Student: The target is a putative adenylate kinase from Methanosarcina mazei: MLIGLTGTPGTGKTSVSKLLEKRRGWKVVYLNDLIKEEHLYSEVDEERDSVIADMELIRERLSGILEEEKGQHAEKAKVNGEEKENITIIESHLAHYITDIVIVLRAYPPELKKRLEKRGYSEEKINENAEAESIDLILAEAFEWCKKVFEVNTTGRTAEETLGDVEKIIDYILAGKENELQEYIPGSLDWIDSVP
The starting antibody Fv is: VH: EVQLVQSGAEVKKPGASVKVSCKASGYTFTDYVIHWVRQAPGQGLEWIGWINAGNDYEHYNQKFKGRATLTADTSTSTAYLELSSLRSEDTAVYYCARHGRYTPLDYWGQGTLVTVSS VL: DIVMTQSPDSLAVSLGERATINCKSSQSVLYSSHRKNYLAWYQQKPGQPPKLLIYWASTRESGVPDRFSGSGSGTDFTLTISSLQAEDVAVYYCQQYYVLETFGQGTKVEIK

Modelled complex:
């Protein structure tokens, strides 16, 4: 099962993903690293259909990763007598283009700006990402692309607190109880006026 | 092979409601989003909203919020636009269009003329 | 809302000549983290629904002739028809899909 962990840069995707690996032992694919390491990108500019080609290469590579994980999981399940579904987390601000189930991390744009400043982003890039967050860009795309969308507000919260929400969402999905996840249904955040 | 076939033209009085259907074929209906766009006579295109039959989520242009209702029936692969409290300025051709997985509106229905007149 | 403004409103071009349509957005539609301009171009012939030509500002939809090209970034975009054909007589619309969906007012292209 693929689950996307997406959100604007600076919402805490990477920190939460590393904690998920450590605490739950779930496989995490850091998509940006995978794309770079395996050249799953086009060298052509935006005037060519390069993004579509990148997405097809990415989907093919992820299919191979999933087949490998299925084999390893089946062996472990037989040894332990357990038949739990294997989970792979896709960590990227692009994950909602790939997965049918996505968790979108959100952050109040002024707080997002402060996080990105600490990461050394340029002022232009900080402002662009704060604007994208204020207009719900990634959330709106997730709604158009994904079958199941969950929203987690990270504003004023630690990575461990956010981890708890993400773990709950995933555990409910595994149990077939995702319809009980009312507190993570998107649509209550409006930050359009939070940026200059 | 991808087709969006819309219901026939409608003539309505001011204050009435209209419901336009859009039957999809040639693809998995729940994997794509249906947008609704209208075009008044001699005018440009105006976006109304979209519905994702796969997750039952919908989103509206604020102009139409409260008057427009988007629904989908997965058993018949049919999307619907209902527009209430019709006015003469609602006279337009109403289109449904499919949002591709990576492309904007890649397939369009033939359009449904809705005429609102007293 | 992002306002899309096209120029000119109408354009008369001789067969085989270049047609150029400009589209300007009131706000940038570029998200550099995706390296994408959220802009599309549509062709609409009389009595027909619109047809997608270009998306992501410069990517040609399958089956669209190579005489159609899109360019530009941020707020300023151009649709170019390198050699106008008789079947290219239509109204052309730009569309942003960065914040909701809005269309330009349209540009009518005619044979001179």
């Amino acid at each position: 099962m693929l689950i996307g962990l997406t959100g604007t840069p600076g919402t805490g995707k990477t920190s939460v993903s590393k904690l998920l690996e450590k605490r739950r032992g779930w496989k995490v694919v850091y998509l940006n690293d995978l794309i770079k390491e395996e050249h799953l990108y086009s060298e052509v500019d935006e005037e060519r259909d390069s993004v579509i080609a990148d997405m097809e290469l990415i989907r093919e590579r992820l299919s191979g990763i999933l087949e490998e994980e299925k084999g390893q999981h089946a062996e472990k399940a037989k040894v332990n007598g357990e038949e739990k579904e294997n989970i792979t987390i896709i960590e990227s601000h692009l994950a909602h283009y790939i997965t049918d189930i996505v968790i979108v991390l959100r952050a109040y744009p002024p707080e997002l700006k402060k996080r990105l400043e600490k990461r050394g982003y340029s002022e232009e890039k900080i402002n662009e990402n704060a604007e994208a967050e204020s207009i719900d860009l990634i959330l709106a795309e997730a709604f158009e692309w994904c079958k199941k969308v969950f929203e987690v507000n990270t504003t004023g919260r630690t990575a461990e607190e956010t981890l708890g929400d993400v773990e709950k969402i995933i555990d409910y999905i595994l149990a077939g109880k995702e319809n009980e996840l009312q507190e993570y249904i998107p649509g209550s955040l409006d930050w359009i006026d939070s940026v200059p | 092979e991808v087709q969006l076939v819309q219901s026939g033209a409608e003539v309505k009085k001011p204050g009435a409601s209209v419901k336009v259907s859009c039957k999809a074929s040639g693809y998995t209906f729940t994997d794509y989003v249906i947008h609704w766009v209208r075009q008044a006579p001699g005018q440009g295109l105006e976006w109304i909203g979209w519905i994702n039959a796969g997750n039952d989520y919908e989103h509206y242009n604020q102009k139409f919020k409260g008057r427009a209702t988007l629904t989908a029936d997965t058993s018949t692969s049919t999307a619907y636009l209902e527009l209430s409290s019709l006015r003469s300025e609602d006279t337009a051709v109403y289109y449904c269009a499919r949002h591709g997985r990576y492309t904007p509106l890649d397939y369009w229905g033939q359009g449904t003329l809705v005429t609102v007149s007293s | 809302d992002i306002v899309m403004t096209q120029s000119p409103d109408s354009l008369a071009v001789s067969l085989g000549e270049r047609a150029t349509i400009n589209c300007k957005s009131s706000q940038s539609v570029l998200y550099s983290s995706h390296r994408k301009n959220y802009l599309a171009w549509y062709q609409q012939k009389p009595g027909q629904p619109p047809k997608l030509l270009i998306y992501w500002a410069s990517t040609r939809e399958s089956g669209v002739p190579d005489r159609f090209s899109g360019s530009g970034s941020g707020t300023d975009f151009t649709l170019t028809i390198s050699s106008l054909q008789a079947e290219d007589v239509a109204v052309y619309y730009c569309q942003q899909y960065y914040v909701l969906e809005t269309f330009g007012q349209g540009t009518k292209v005619e044979i001179k």

Tutor: Every structure and binding outcome here is a computed prediction, with nothing measured.

Student: Numbering each chain sequentially, with H: for heavy, L: for light and no prefix for the target, does H:W50→R make this a weaker binder?

Tutor: Not weaker, just about equivalent in the prediction. Neither tryptophan nor arginine at this CDR-H2 position gives a reliable pose, so there are no contacts to interpret. The starting design remains the template, our best so far.

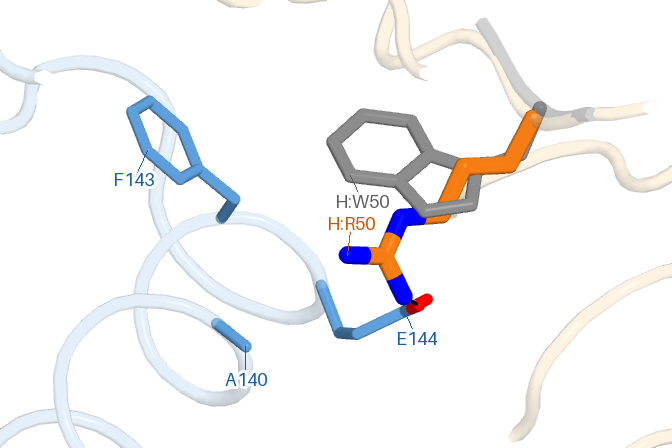
H:W50→R is shown near target A140, F143 and E144, with the old side chain gray, the new one orange and target residues blue. In every panel, a dashed line is a polar contact in that particular model; a bond that most other predictions lack is treated as absent in the text.

Student: Is binding better after L:E101→Y, or not?

Tutor: Not better; predicted binding is essentially unchanged. The template has no dependable pose, while the new CDR-L3 tyrosine hydrogen-bonds to target E144. That bond brings no clear gain, so the template stays.

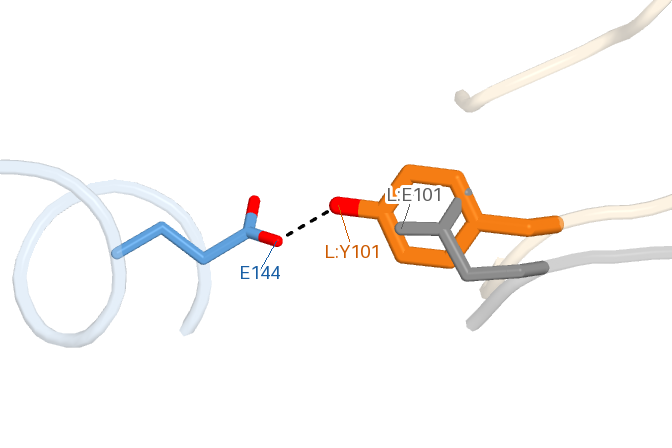
L:E101→Y is shown with target E144.

Student: Does binding get worse or better with L:E101→H?

Tutor: Worse, by the prediction. The pose is uncertain before and after, so contacts cannot explain the drop. Simply removing the negative charge seems insufficient.

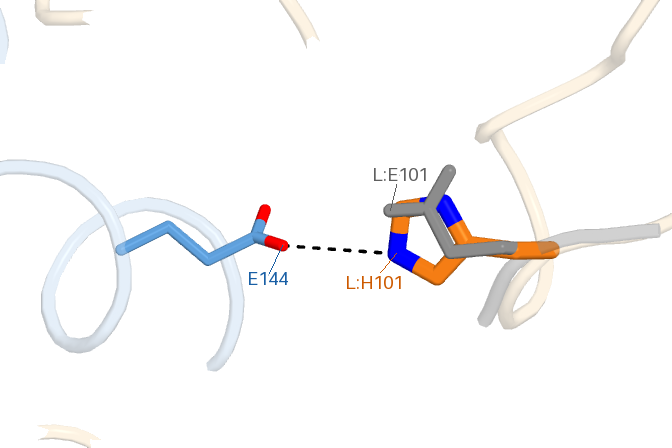
L:E101→H is shown with target E144.

Student: Does the L:E101→R variant show enhanced affinity over the template?

Tutor: Yes, predicted affinity is enhanced. Where glutamate gives no settled pose, arginine forms a salt bridge with target E144. Its long, positive side chain probably complements that carboxylate better than tyrosine or a mostly neutral histidine can. This variant becomes the template.

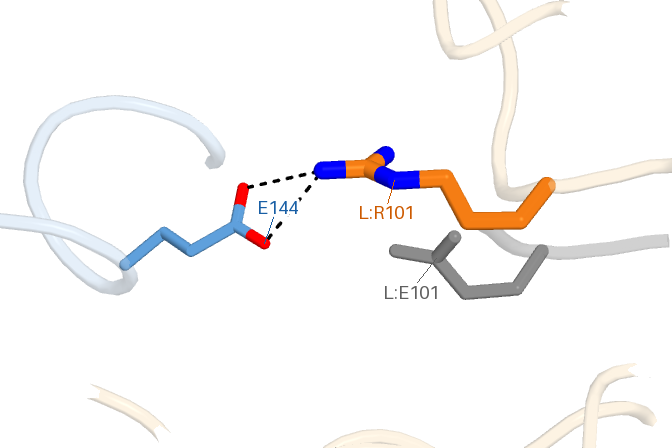
L:E101→R is shown with target E144.

Student: Could you tell me whether H:V33→Y + H:H59→Y improves affinity?

Tutor: No, computed affinity drops sharply. In the template, H:V33 of CDR-H1 rests against target E144, while H:H59 of CDR-H2 has no consistent partner. With both tyrosines, the pose becomes unreliable. Crowding near E144 is plausible, but neither mutation is isolated.

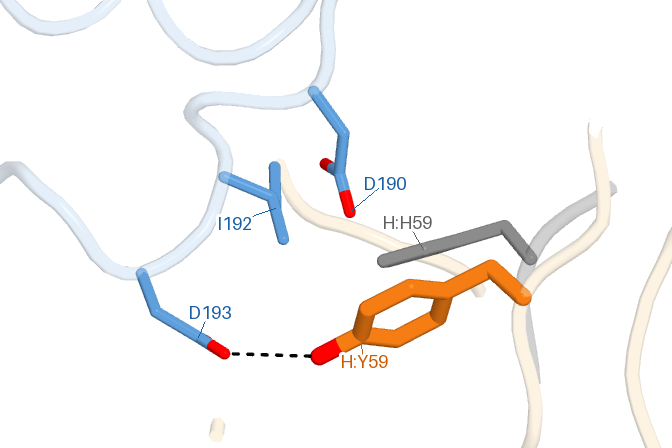
H:H59→Y is shown near target D190, I192 and D193, with the old binder laid onto the new pose.

Student: Does H:V33→R + H:H59→Q reduce binding?

Tutor: Yes, it greatly reduces predicted binding. Valine's contact with target E144 again gives way to an uncertain pose. Both pairs put something large at H:33, which suggests limited room, although losing H:H59 could also matter. Neither pair is kept.

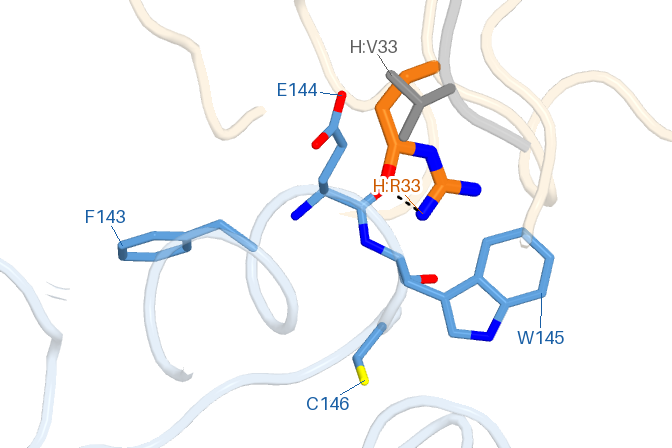
H:V33→R is shown with target F143, E144, W145 and C146.

Student: I wonder whether L:H34→F + L:R35→W makes this a weaker binder.

Tutor: Not weaker; it is predicted to be stronger, in fact. In CDR-L1, L:H34 hydrogen-bonds to the backbone of target H93 and lies against H93, L94 and I138. Phenylalanine gives up that bond and nestles against A53, H93 and L94, while L:S33 gains contact with H93.

L:R35 bonds to target S50 but sits against the similarly charged R48, whereas tryptophan only grazes D45, V51 and I52. Better nonpolar packing, relief of repulsion, or both could explain the gain. The two mutations enter the template together.

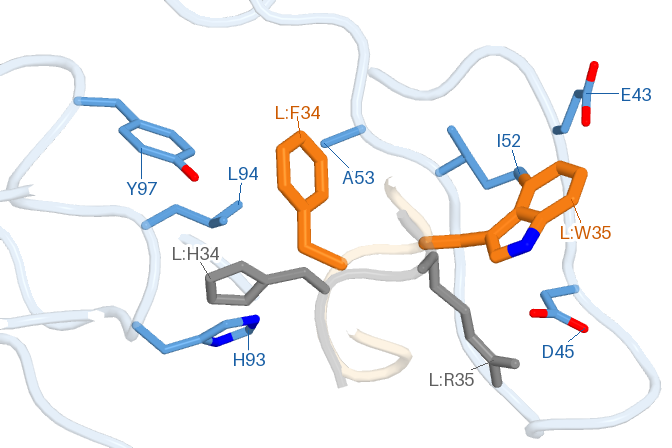
L:H34→F + L:R35→W is shown with target E43, D45, I52, A53, H93, L94 and Y97.

Student: Is binding better after L:W35→K, or not?

Tutor: It's probably worse, according to the prediction. Replacing tryptophan's glancing contacts, lysine touches target R48 and S50 and bonds to the R48 backbone, but brings positive charge close to K125. Nearby serines gain contacts with K125 and P9, while L:S33 loses its packing against H93 and L:F34 loses L94. Repulsion and altered packing may outweigh the additions. Tryptophan stays.

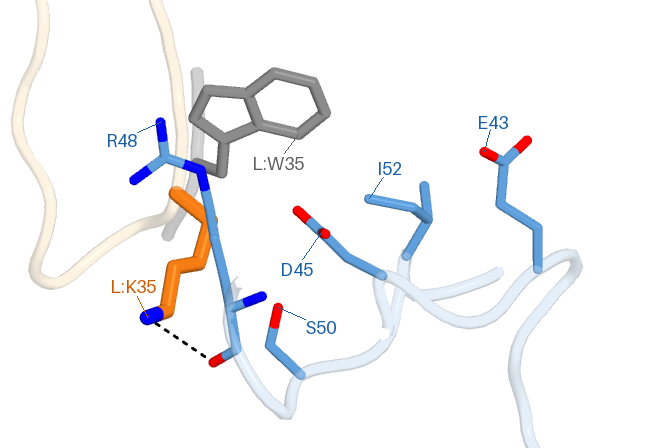
L:W35→K is shown with target E43, D45, R48, S50 and I52.

Student: Does binding get worse or better with L:Y98→F?

Tutor: Worse, most likely, as modelled. This CDR-L3 tyrosine lies against target I135 and L137, whereas phenylalanine keeps only L137. L:Y38 also loses L137, and L:S32 loses its backbone bond to E128, despite gains such as a bond from H:W50 to E144. The hydroxyl may help seat the light chain, though no direct bond shows this. The template keeps tyrosine.

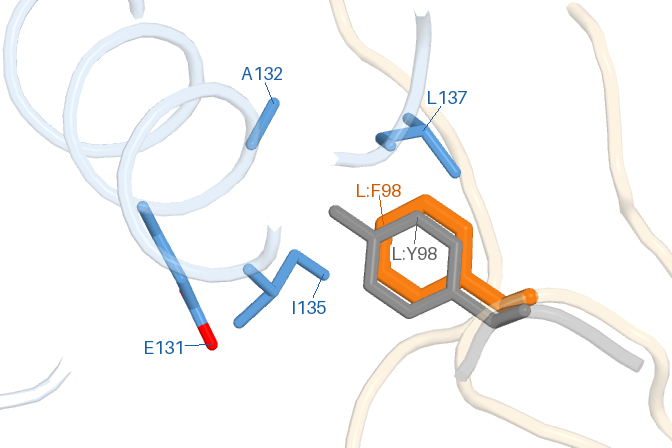
L:Y98→F is shown with target E131, A132, I135 and L137.

Student: Does the H:V33→N variant show enhanced affinity over the template?

Tutor: No, expected affinity is greatly diminished. Valine simply leans on target E144, while asparagine hydrogen-bonds to both its side chain and backbone. However, H:N52 and H:N55 lose their bonds to the F143 backbone. Accommodating asparagine may shift CDR-H2 at a cost the new contacts cannot repay.

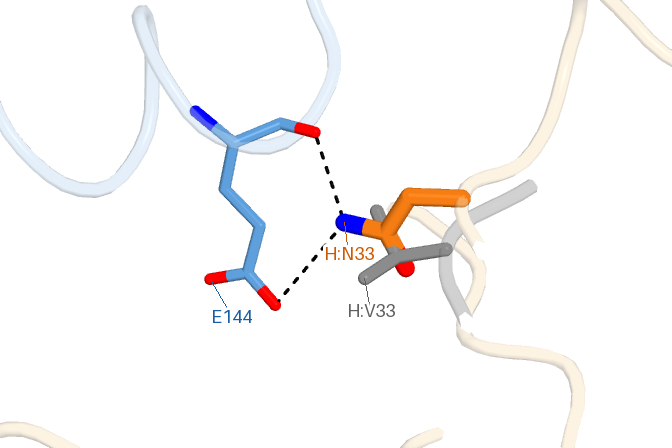
H:V33→N is shown with target E144.

Student: Could you tell me whether H:V33→S improves affinity?

Tutor: Yes, predicted affinity improves. Serine retains valine's contact with target E144 and adds a hydrogen bond to it. H:N52 gains packing against E144, and H:R101 in CDR-H3 reaches Y97 and the H96 backbone, although L:S33 loses its packing against H93. A small hydroxyl group seems to satisfy the carboxylate without displacing CDR-H2. This variant is the new template.

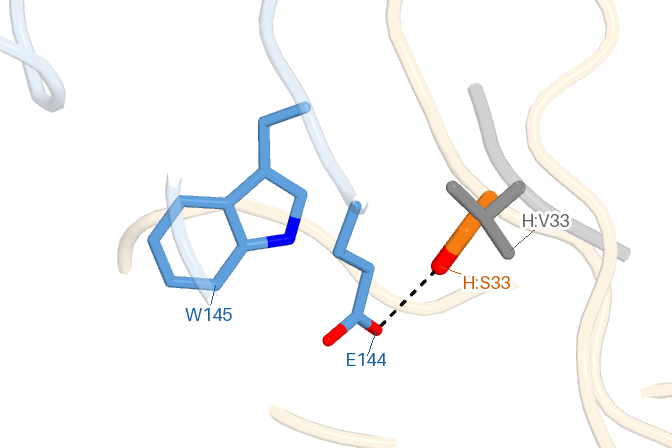
H:V33→S is shown with target E144 and W145.

Student: Does H:H99→M + L:W35→K reduce binding?

Tutor: Yes, it reduces modelled binding. H:H99 in CDR-H3 only brushes target E144 and W145. Methionine presses against E144, but H:S33 loses its packing there, and H:R101 loses its H96 and Y97 contacts.

In this template, L:W35 lies against R48 and S50 and bonds to S50; lysine touches S50 and bonds to the D49 backbone. H:R101 also ends up near the positive R59. Either mutation could be responsible, and neither is kept.

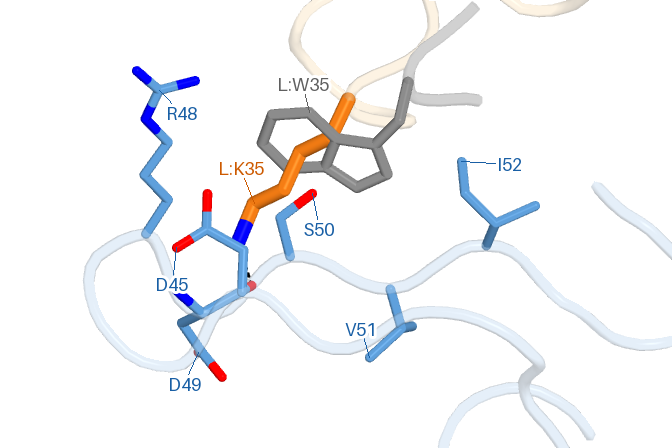
L:W35→K is shown with target D45, R48, D49, S50, V51 and I52.

Student: Might L:W56→M make this a weaker binder?

Tutor: Not weaker, just about equivalent as computed. This CDR-L2 tryptophan only skims target Y97, and methionine finds no regular partner, so the position appears to contribute little. The template is unchanged.

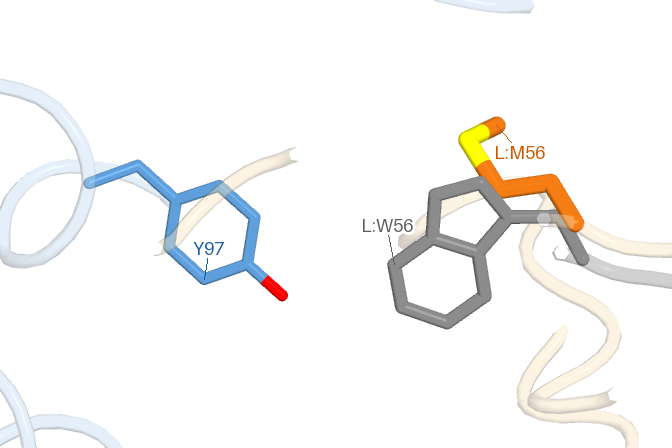
L:W56→M is shown with target Y97.

Student: Is binding better after H:N55→L, or not?

Tutor: It's predicted to be far worse. This CDR-H2 asparagine hydrogen-bonds to the backbone of target F143 and C146 and touches K147. Leucine contacts all three, but its side chain cannot hydrogen-bond. The bonds from H:G100 to W145 and H:R101 to H96 also disappear, and H:S33 switches from the side chain of E144 to its backbone. Nonpolar contact seems a poor substitute for the amide, so asparagine stays.

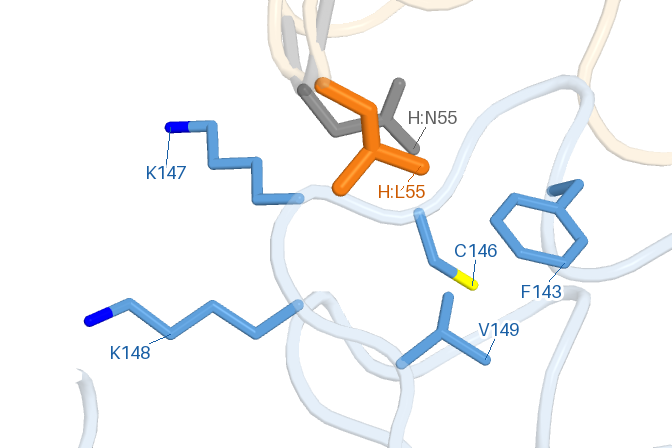
H:N55→L is shown with target F143, C146, K147, K148 and V149.

Student: Which variant ranks best overall?

Tutor: The one carrying H:V33→S + L:H34→F + L:R35→W + L:E101→R. It has a confidently modelled interface and is predicted to bind far better than the starting design.
Its sequence is: VH: EVQLVQSGAEVKKPGASVKVSCKASGYTFTDYSIHWVRQAPGQGLEWIGWINAGNDYEHYNQKFKGRATLTADTSTSTAYLELSSLRSEDTAVYYCARHGRYTPLDYWGQGTLVTVSS VL: DIVMTQSPDSLAVSLGERATINCKSSQSVLYSSFWKNYLAWYQQKPGQPPKLLIYWASTRESGVPDRFSGSGSGTDFTLTISSLQAEDVAVYYCQQYYVLRTFGQGTKVEIK

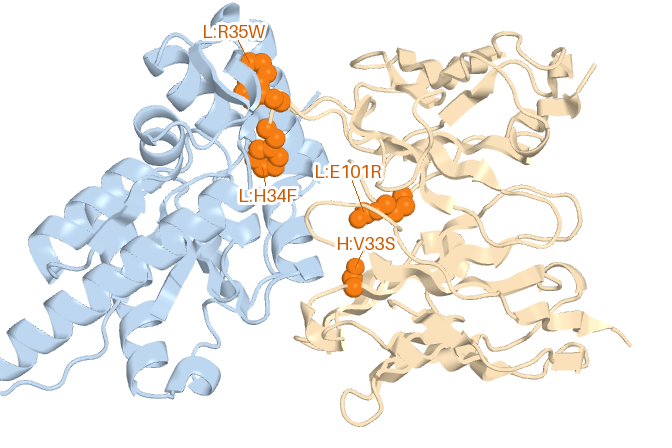
The whole final complex shows the target in pale blue, the binder in pale orange and the side chains that differ from the start as orange spheres.

Student: What does this target want from a binder?

Tutor: The predictions favor polar partners around target E144: arginine at L:101 for a salt bridge, with a small serine at H:33 and histidine at H:35 for hydrogen bonds. H:N52 and H:N55 hold the neighboring backbone, while H:W50 and H:Y57 cover F143. Further salt bridges join H:D31 to K147 and H:R101 to D100, although no variant tests them directly.

Aromatic side chains carry much of the rest. L:Y98 meets target I135 and L137, L:Y31 and L:Y38 also meet L137, and H:Y102 meets M55, R59 and Y97. L:F34 and L:W35, favored as a pair, sit around L94 and S50 respectively.

The predictions argue against leucine at H:55, asparagine at H:33, and bulky H:33 replacements combined with H:59 mutations. Positive charge at L:35 and removal of the L:Y98 hydroxyl are probably unfavorable too. Judge each new contact by what its neighbors lose, especially their bonds to the target backbone.